The target is an SCP domain-containing protein from Macrococcus.

Target sequence: MNGERTKRGIAPLYYNSNTSVISGTNTRAYEVTRYFSHYRPNGTLFTTAFAPAVRPYVKGENVMRRALRTGEMPTSDARYLAKMMFEQWKQSPDHLQNMLRTSYKRASISVKVAYDAKAKRNYYYAVQIFTTK

Starting nanobody binder, numbered sequentially like the target: QVQLVETGGGLVQAGGSLRLSCVASGGTSGIVAMGWFRQAPGKERDFVAGIEVAEGEPYYQDSVKGRFTISRDNAKNTVYLQMNSLKPEDTAVYYCKADVVRLRGSADIKEVWGRGTLVTVSS

Folding the sequences together gives this model.
Amino acid sequence: MNGERTKRGIAPLYYNSNTSVISGTNTRAYEVTRYFSHYRPNGTLFTTAFAPAVRPYVKGENVMRRALRTGEMPTSDARYLAKMMFEQWKQSPDHLQNMLRTSYKRASISVKVAYDAKAKRNYYYAVQIFTTK
Amino acid sequence: QVQLVETGGGLVQAGGSLRLSCVASGGTSGIVAMGWFRQAPGKERDFVAGIEVAEGEPYYQDSVKGRFTISRDNAKNTVYLQMNSLKPEDTAVYYCKADVVRLRGSADIKEVWGRGTLVTVSS
Repeated sequence: MNGERTKRGIAPLYYNSNTSVISGTNTRAYEVTRYFSHYRPNGTLFTTAFAPAVRPYVKGENVMRRALRTGEMPTSDARYLAKMMFEQWKQSPDHLQNMLRTSYKRASISVKVAYDAKAKRNYYYAVQIFTTK
Repeated sequence: QVQLVETGGGLVQAGGSLRLSCVASGGTSGIVAMGWFRQAPGKERDFVAGIEVAEGEPYYQDSVKGRFTISRDNAKNTVYLQMNSLKPEDTAVYYCKADVVRLRGSADIKEVWGRGTLVTVSS
């Protein structure tokens, strides 16, 4: 992610260590395994998953899912997961644009694995949250 | 596109009250939240209060809880800030903000800001 910003002369994003941002990001990752949308299952926008104290600073969301290959076991290897997420988002102009927005200062990322019964496959689901603080 | 106009600022004595108004116009259908920020001289712009369009639930910075009330008139795309028990430290330029969602393959929130209205609280 920051490689693409650096190539373009944009300041890097920092990891957001605020516990309310992390918690909301994890909530969103869980929700997208069940309802793959920027809207929450209750019909409100993704921003409402975040505590009021941080909600004014939560400004962007990228979501993705990717099927596991036949016979592939899920991994928690952070390097593999980071590469998978950023390569997929980088190839999508809308998701790349979010990763490059100059108003964003920090990001939070969460990944979940869930079985999709319709597709009869496990998927990685990832949520990337962008904040202005 | 979306334009915000604040009114209601002015000079007030400590302990007094003011009511700020912010009217949103233009393409307002994408507004998901509105709120107020303030900037004191030499300080960064800080959050004061916000309200979700869908939920209507207000939220506040701790220093203003119990003194300030944000409300929204759904029919008029207008948000209000009732400021009671004002203190000299509340002196600032108050800015209205609207969060306008853009949905494509990703989601991002565009911030639209008003010009600001000055509130001065004298001791």

All structures and outcomes here are computed from a model of the complex, and none has been measured in a laboratory.

The first variant changes the binder's CDR3: G to S at position 105, D to T at position 108 and K to D at position 110. It comes out ahead in the prediction. S105 keeps the backbone hydrogen bonds to target H38, D94 and H95 and adds a bond to D94. T108 gives up a salt bridge to target R101 but packs against R101 and N98, while D110 forms a bridge that the lysine could not. Credit cannot be divided among the three, and all enter the template, the best design so far.

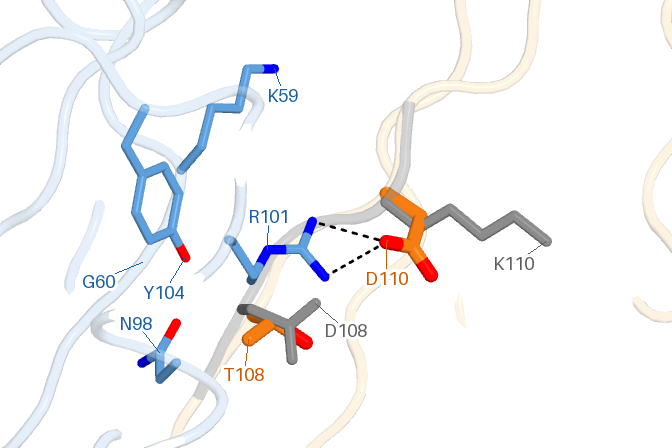
D to T at position 108 and K to D at position 110 near target N98 and R101, with old side chains gray, new ones orange and target residues blue. Throughout, dashed lines are the polar contacts of just the one model drawn; the text counts only contacts that most of the models share.

With E to D at binder position 111, computed binding is essentially unchanged, and the template stays. The shorter acid stops packing against target K59 but keeps its salt bridge, suggesting that charge matters more than length here.

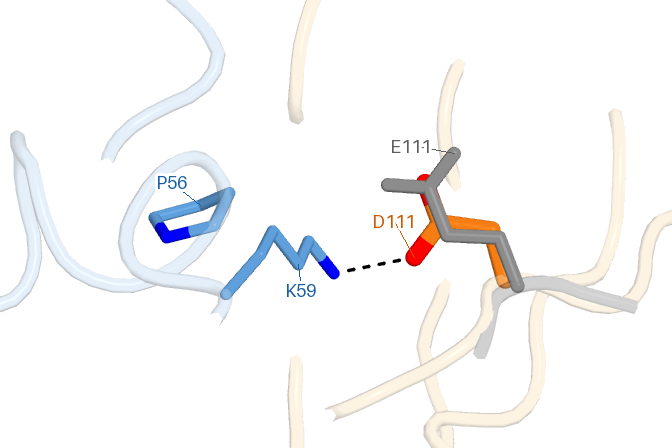
E to D at position 111 beside target P56 and K59.

Combining L to V at position 103 with A to P at position 107 is predicted to impair binding severely. No reliable complex emerges. In the template, L103 rests on target H38 and Y39, and the A107 backbone hydrogen-bonds to H38, E61 and N98. Proline lacks an amide hydrogen and could disrupt that network.

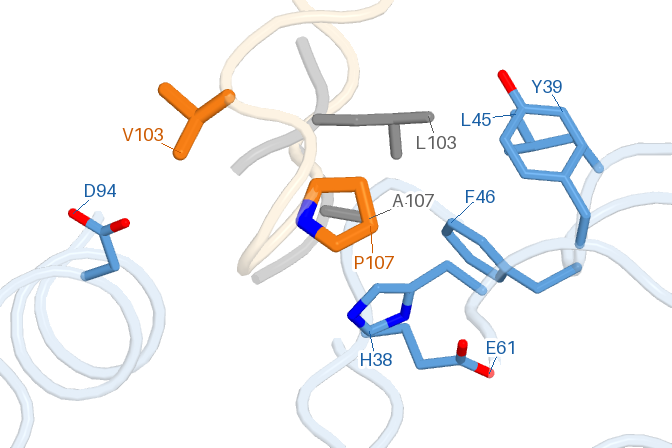
L to V at position 103 and A to P at position 107 near target H38, Y39, F46 and E61.

A variant with E to P at position 52 and A to I at position 107 comes out behind in the prediction. In CDR2, P52 loses the glutamate's contacts with target T48 and R55. I107 touches more of the target, including L45, but loses the backbone bond to H38, and binder L103 leaves target Y39. Crowding at 107 is one possible cause.

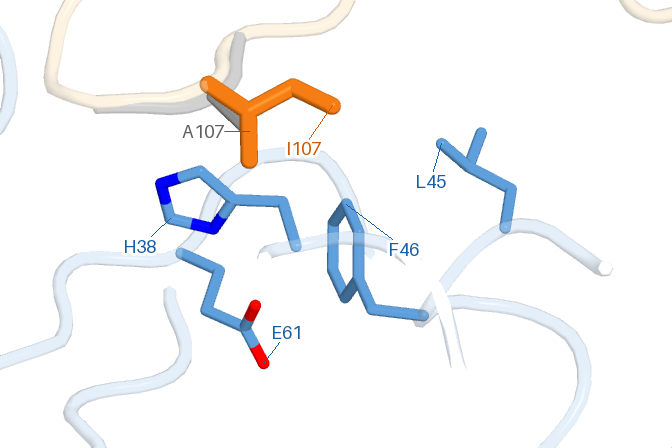
A to I at position 107 among target H38, L45, F46 and E61.

K to Y at position 97, together with I to W at position 109, sends computed binding sharply down. The model cannot place this binder reliably. Replacing K97 removes a like charge near target K59, but I109 packs on K59 and pairs with its backbone, an arrangement that may leave no room for tryptophan.

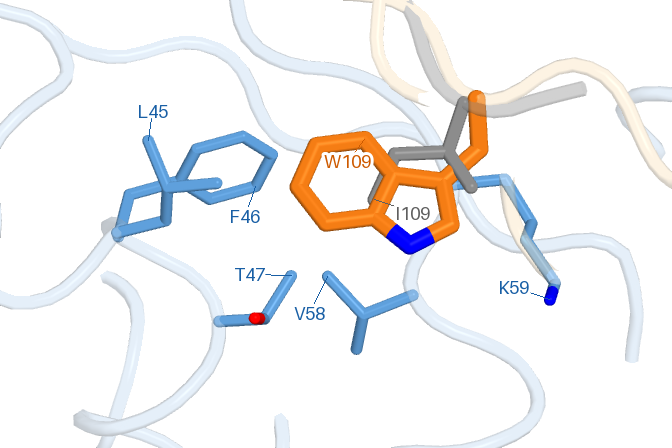
I to W at position 109 near target F46, T47 and K59.

E to Q at position 52 and V to W at position 53 are together predicted to improve binding. Q52 still packs on target T48 but loses the salt bridge to R55, and neither residue at 53 makes steady target contact. The contacts do not explain the gain. Both substitutions join the template.

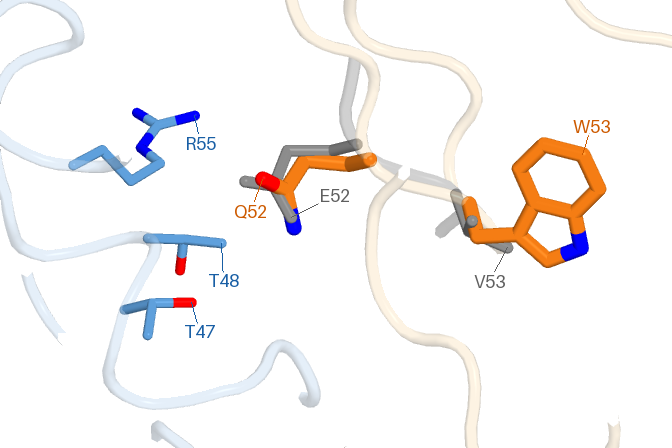
E to Q at position 52 and V to W at position 53 near target T48 and R55.

The next variant carries E to I at position 55, S to G at position 106 and T to R at position 108. It comes out far behind in the prediction. I55 only grazes target T44. G106 gives up the serine's hydrogen bonds to target D94 and its close fit against D94, H95 and N98. R108 puts a positive charge beside target R101, probably adding repulsion.

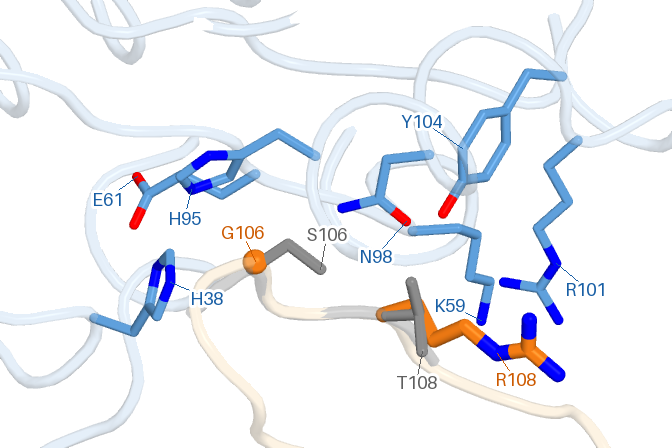
S to G at position 106 and T to R at position 108 near target H95, N98 and R101.

With V to S at position 32, in CDR1, computed binding goes up. Valine packs on target L45, whereas serine hardly reaches it, so no new contact accounts for the gain. S32 is carried forward.

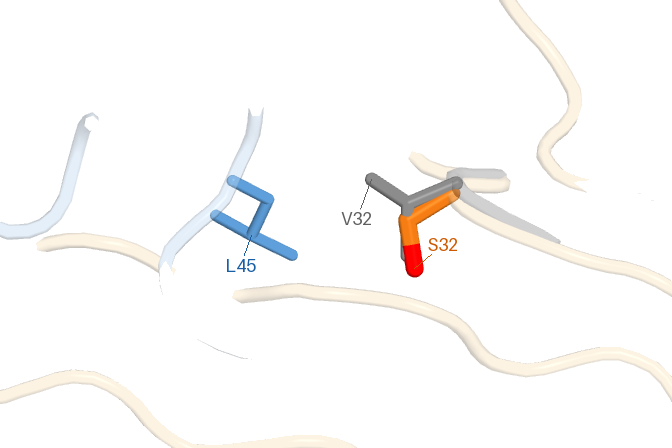
V to S at position 32 beside target L45.

R to N at position 104 with E to Q at position 111 is predicted to impair binding. N104 still lies against target D94, but binder S105 and S106 make fewer hydrogen bonds to that residue. Q111 packs on target K59 without a salt bridge. Either lost charge could contribute.

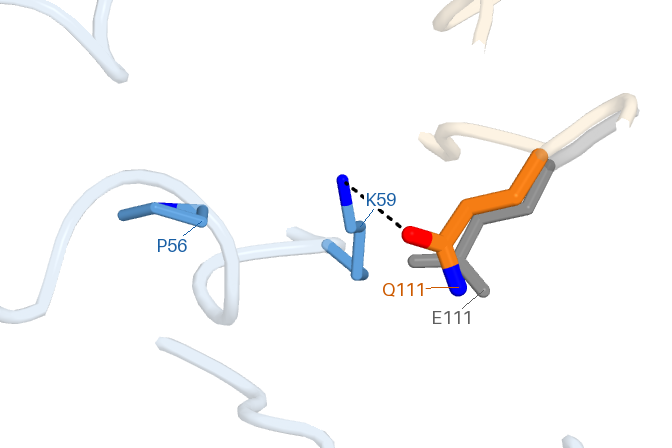
E to Q at position 111 beside target P56 and K59.

Pairing L to V at position 103 with S to L at position 105 leaves computed binding level, and neither is retained. V103 still packs on target H38 and Y39. L105 keeps the backbone bonds and trades one hydrogen bond to target D94 for packing on D94 and H95. This tolerance of V103 points to P107 as the likelier cause of the earlier collapse.

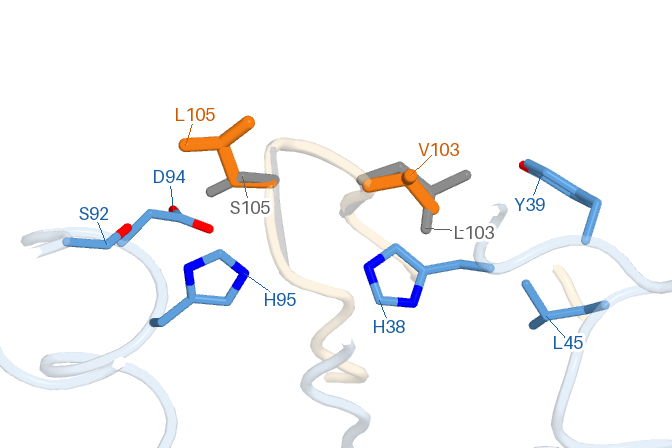
L to V at position 103 and S to L at position 105 near target H38, Y39, D94 and H95.

Computed binding drops steeply with S to L at position 105, S to Y at position 106 and D to L at position 110. Y106 packs on target D94, H95 and N98, but neither it nor L105 hydrogen-bonds to D94. L110 cannot form the salt bridge to target R101. Since L105 was tolerated before, the other two substitutions are the stronger suspects.

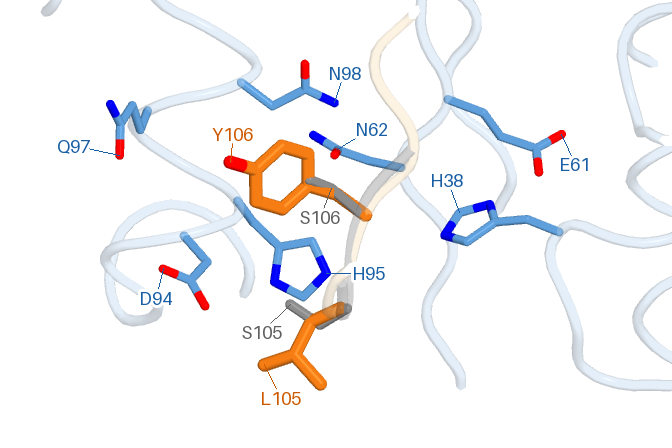
S to L at position 105 and S to Y at position 106 near target H38, D94, H95 and N98.

Y to Q at position 59, S to G at position 106 and T to N at position 108 put the binder far behind in the prediction. The docking is too uncertain to give new contacts. The variant removes the ring that lies on target P52 and R55, the serine hydroxyl beside D94, and the threonine methyl near N98 and R101.

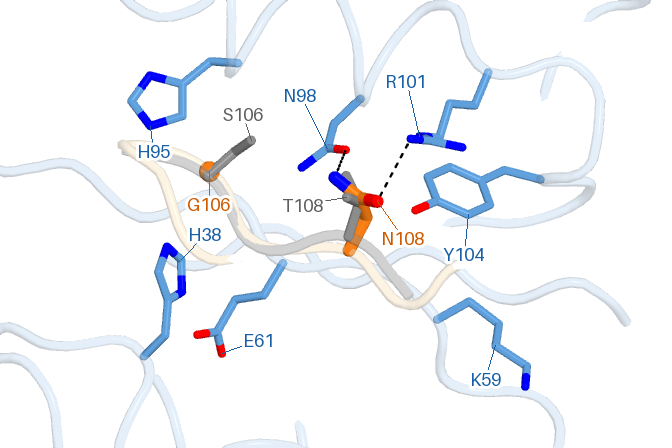
S to G at position 106 and T to N at position 108 near target H95, N98 and R101.

A variant combining R to M at position 104, S to T at position 106 and E to L at position 111 is predicted to impair binding greatly. It yields no dependable complex. It removes the charges facing target D94 and K59 and adds a branch at 106, where space may be tight.

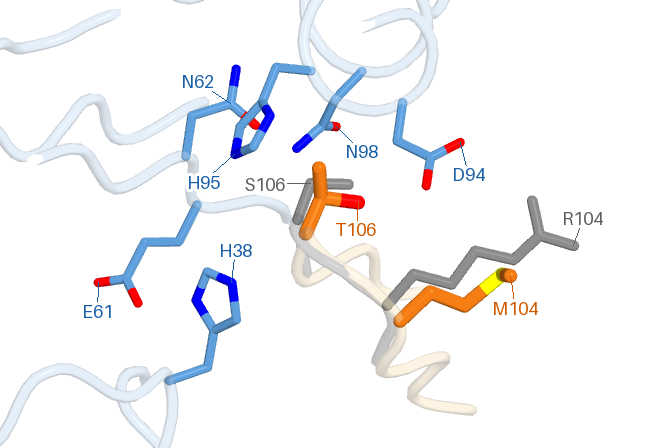
R to M at position 104 and S to T at position 106 near target H38, D94 and H95.

Reverting Q to E at position 52 makes computed binding go down. The glutamate keeps the packing on target T48 and regains the salt bridge to R55. This single substitution shows that the prediction prefers glutamine in this template, although the contacts do not say why.

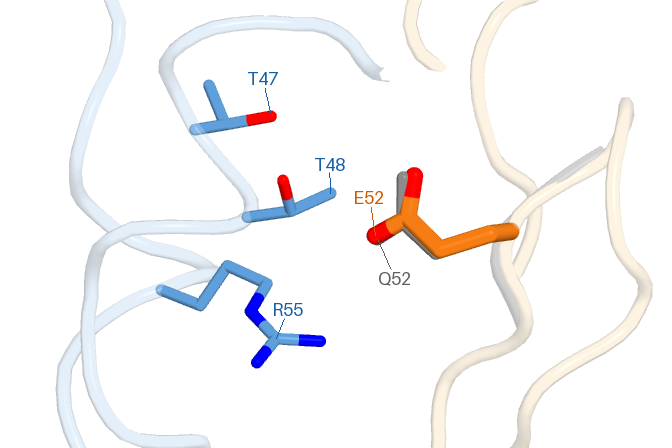
Q to E at position 52 beside target T48 and R55.

With E to P at position 57, I to L at position 109 and D to S at position 110, the binder comes out far behind in the prediction. P57 loses a faint contact with target R55, while L109 preserves the isoleucine's contacts and adds target T47. S110 forfeits the salt bridge to target R101, a plausible cause. Binder F37 and E55 also leave target Y57 and T44, respectively.

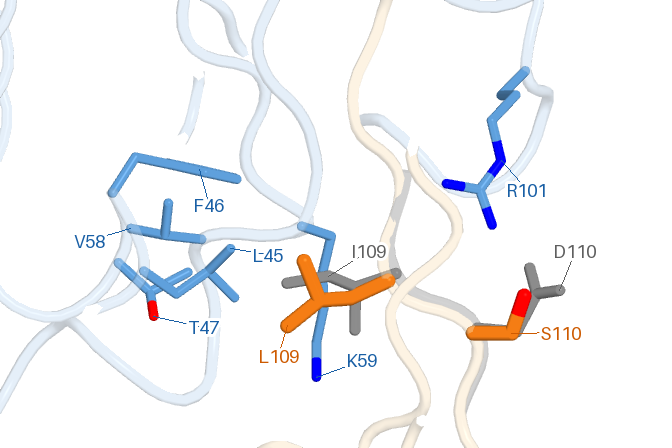
I to L at position 109 and D to S at position 110 near target F46, K59 and R101.

Y to E at position 59, S to H at position 105 and S to T at position 106 bring computed binding far down. No binding arrangement is modelled with confidence. Losing the ring against target P52 and R55 could be responsible, as could enlarging both serines beside target D94 and H95.

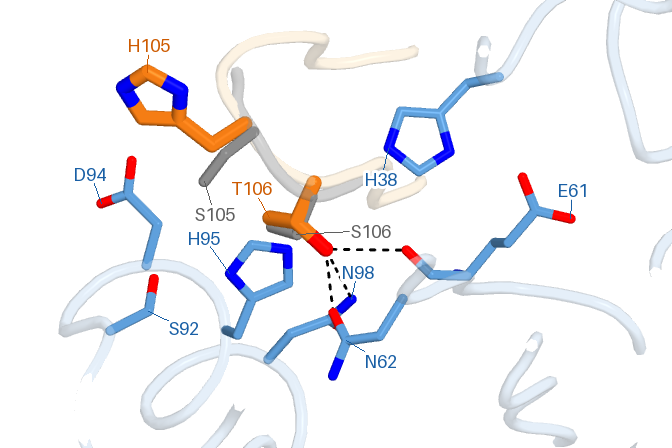
S to H at position 105 and S to T at position 106 near target H38, D94 and H95.

S to D at position 32, S to G at position 106 and T to V at position 108 are predicted to impair binding heavily. D32 packs on target L45 and gains a hydrogen bond to T47. However, G106 loses the serine's bonds to target D94, and V108 keeps target R101 but loses N98. These losses appear to outweigh the added contacts.

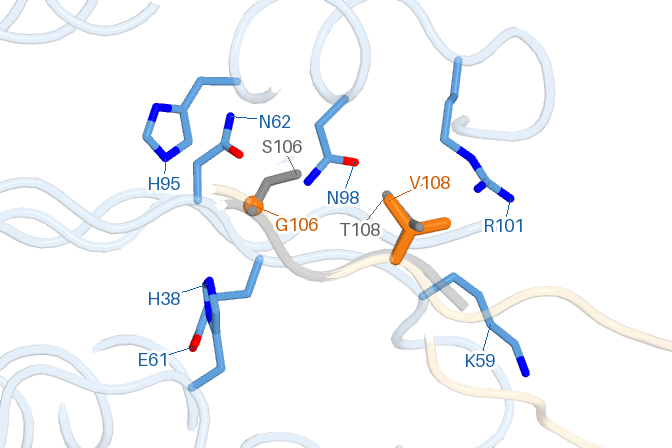
S to G at position 106 and T to V at position 108 near target H95, N98 and R101.

A variant with Q to E at position 52, R to G at position 104 and E to D at position 111 comes out behind in the prediction. E52 again pairs with target R55, G104 only brushes target H38 and D94, and D111 keeps the bridge to target K59. E52 alone already lowers computed binding, so the decline need not come from G104.

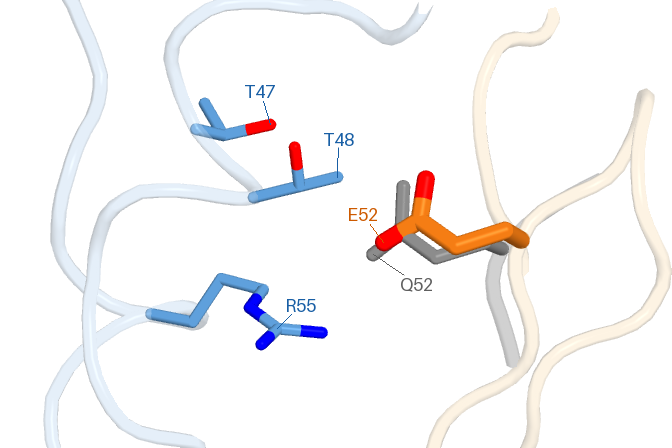
Q to E at position 52 beside target T47, T48 and R55.

The best design carries S32, Q52, W53, S105, T108 and D110. It comes out far ahead of the starting nanobody in the prediction, with a confidently modelled interface.

Final sequence: QVQLVETGGGLVQAGGSLRLSCVASGGTSGISAMGWFRQAPGKERDFVAGIQWAEGEPYYQDSVKGRFTISRDNAKNTVYLQMNSLKPEDTAVYYCKADVVRLRSSATIDEVWGRGTLVTVSS

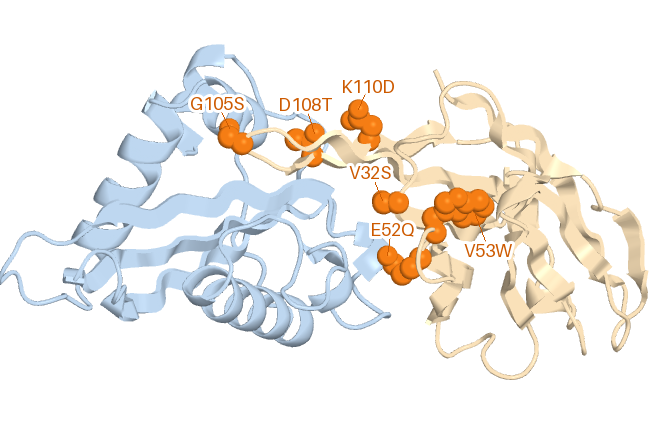
The final complex, with the target pale blue, the binder pale orange and side chains that differ from the start as orange spheres.

Against this target, the predictions favor a CDR3 that hydrogen-bonds through its backbone at positions 105, 107 and 109. They favor small residues at 106 and 107, specifically serine and alanine. Every variant replacing S106 falls far behind, although each also carries other substitutions. T108 fits against target N98 and R101, and aliphatic residues at 103 and 109 cover target H38 and Y39, and F46 and K59, respectively. Position 105 accepts serine or leucine.

The favored charges are acids, at 110 facing target R101 and at 111 facing target K59, which binder D99 also engages. Outside CDR3, the predictions prefer serine to valine at 32 and glutamine to glutamate at 52, so an added contact or salt bridge does not guarantee a gain. The best design also keeps Y59 on target P52 and R55, with framework F37 and F47 on target Y57 and P56. On the evidence of combined substitutions, the changes to avoid are proline or bulk at 107, tryptophan at 109, a positive charge at 108, and loss of S106, the ring at 59 or the acids at 110 and 111.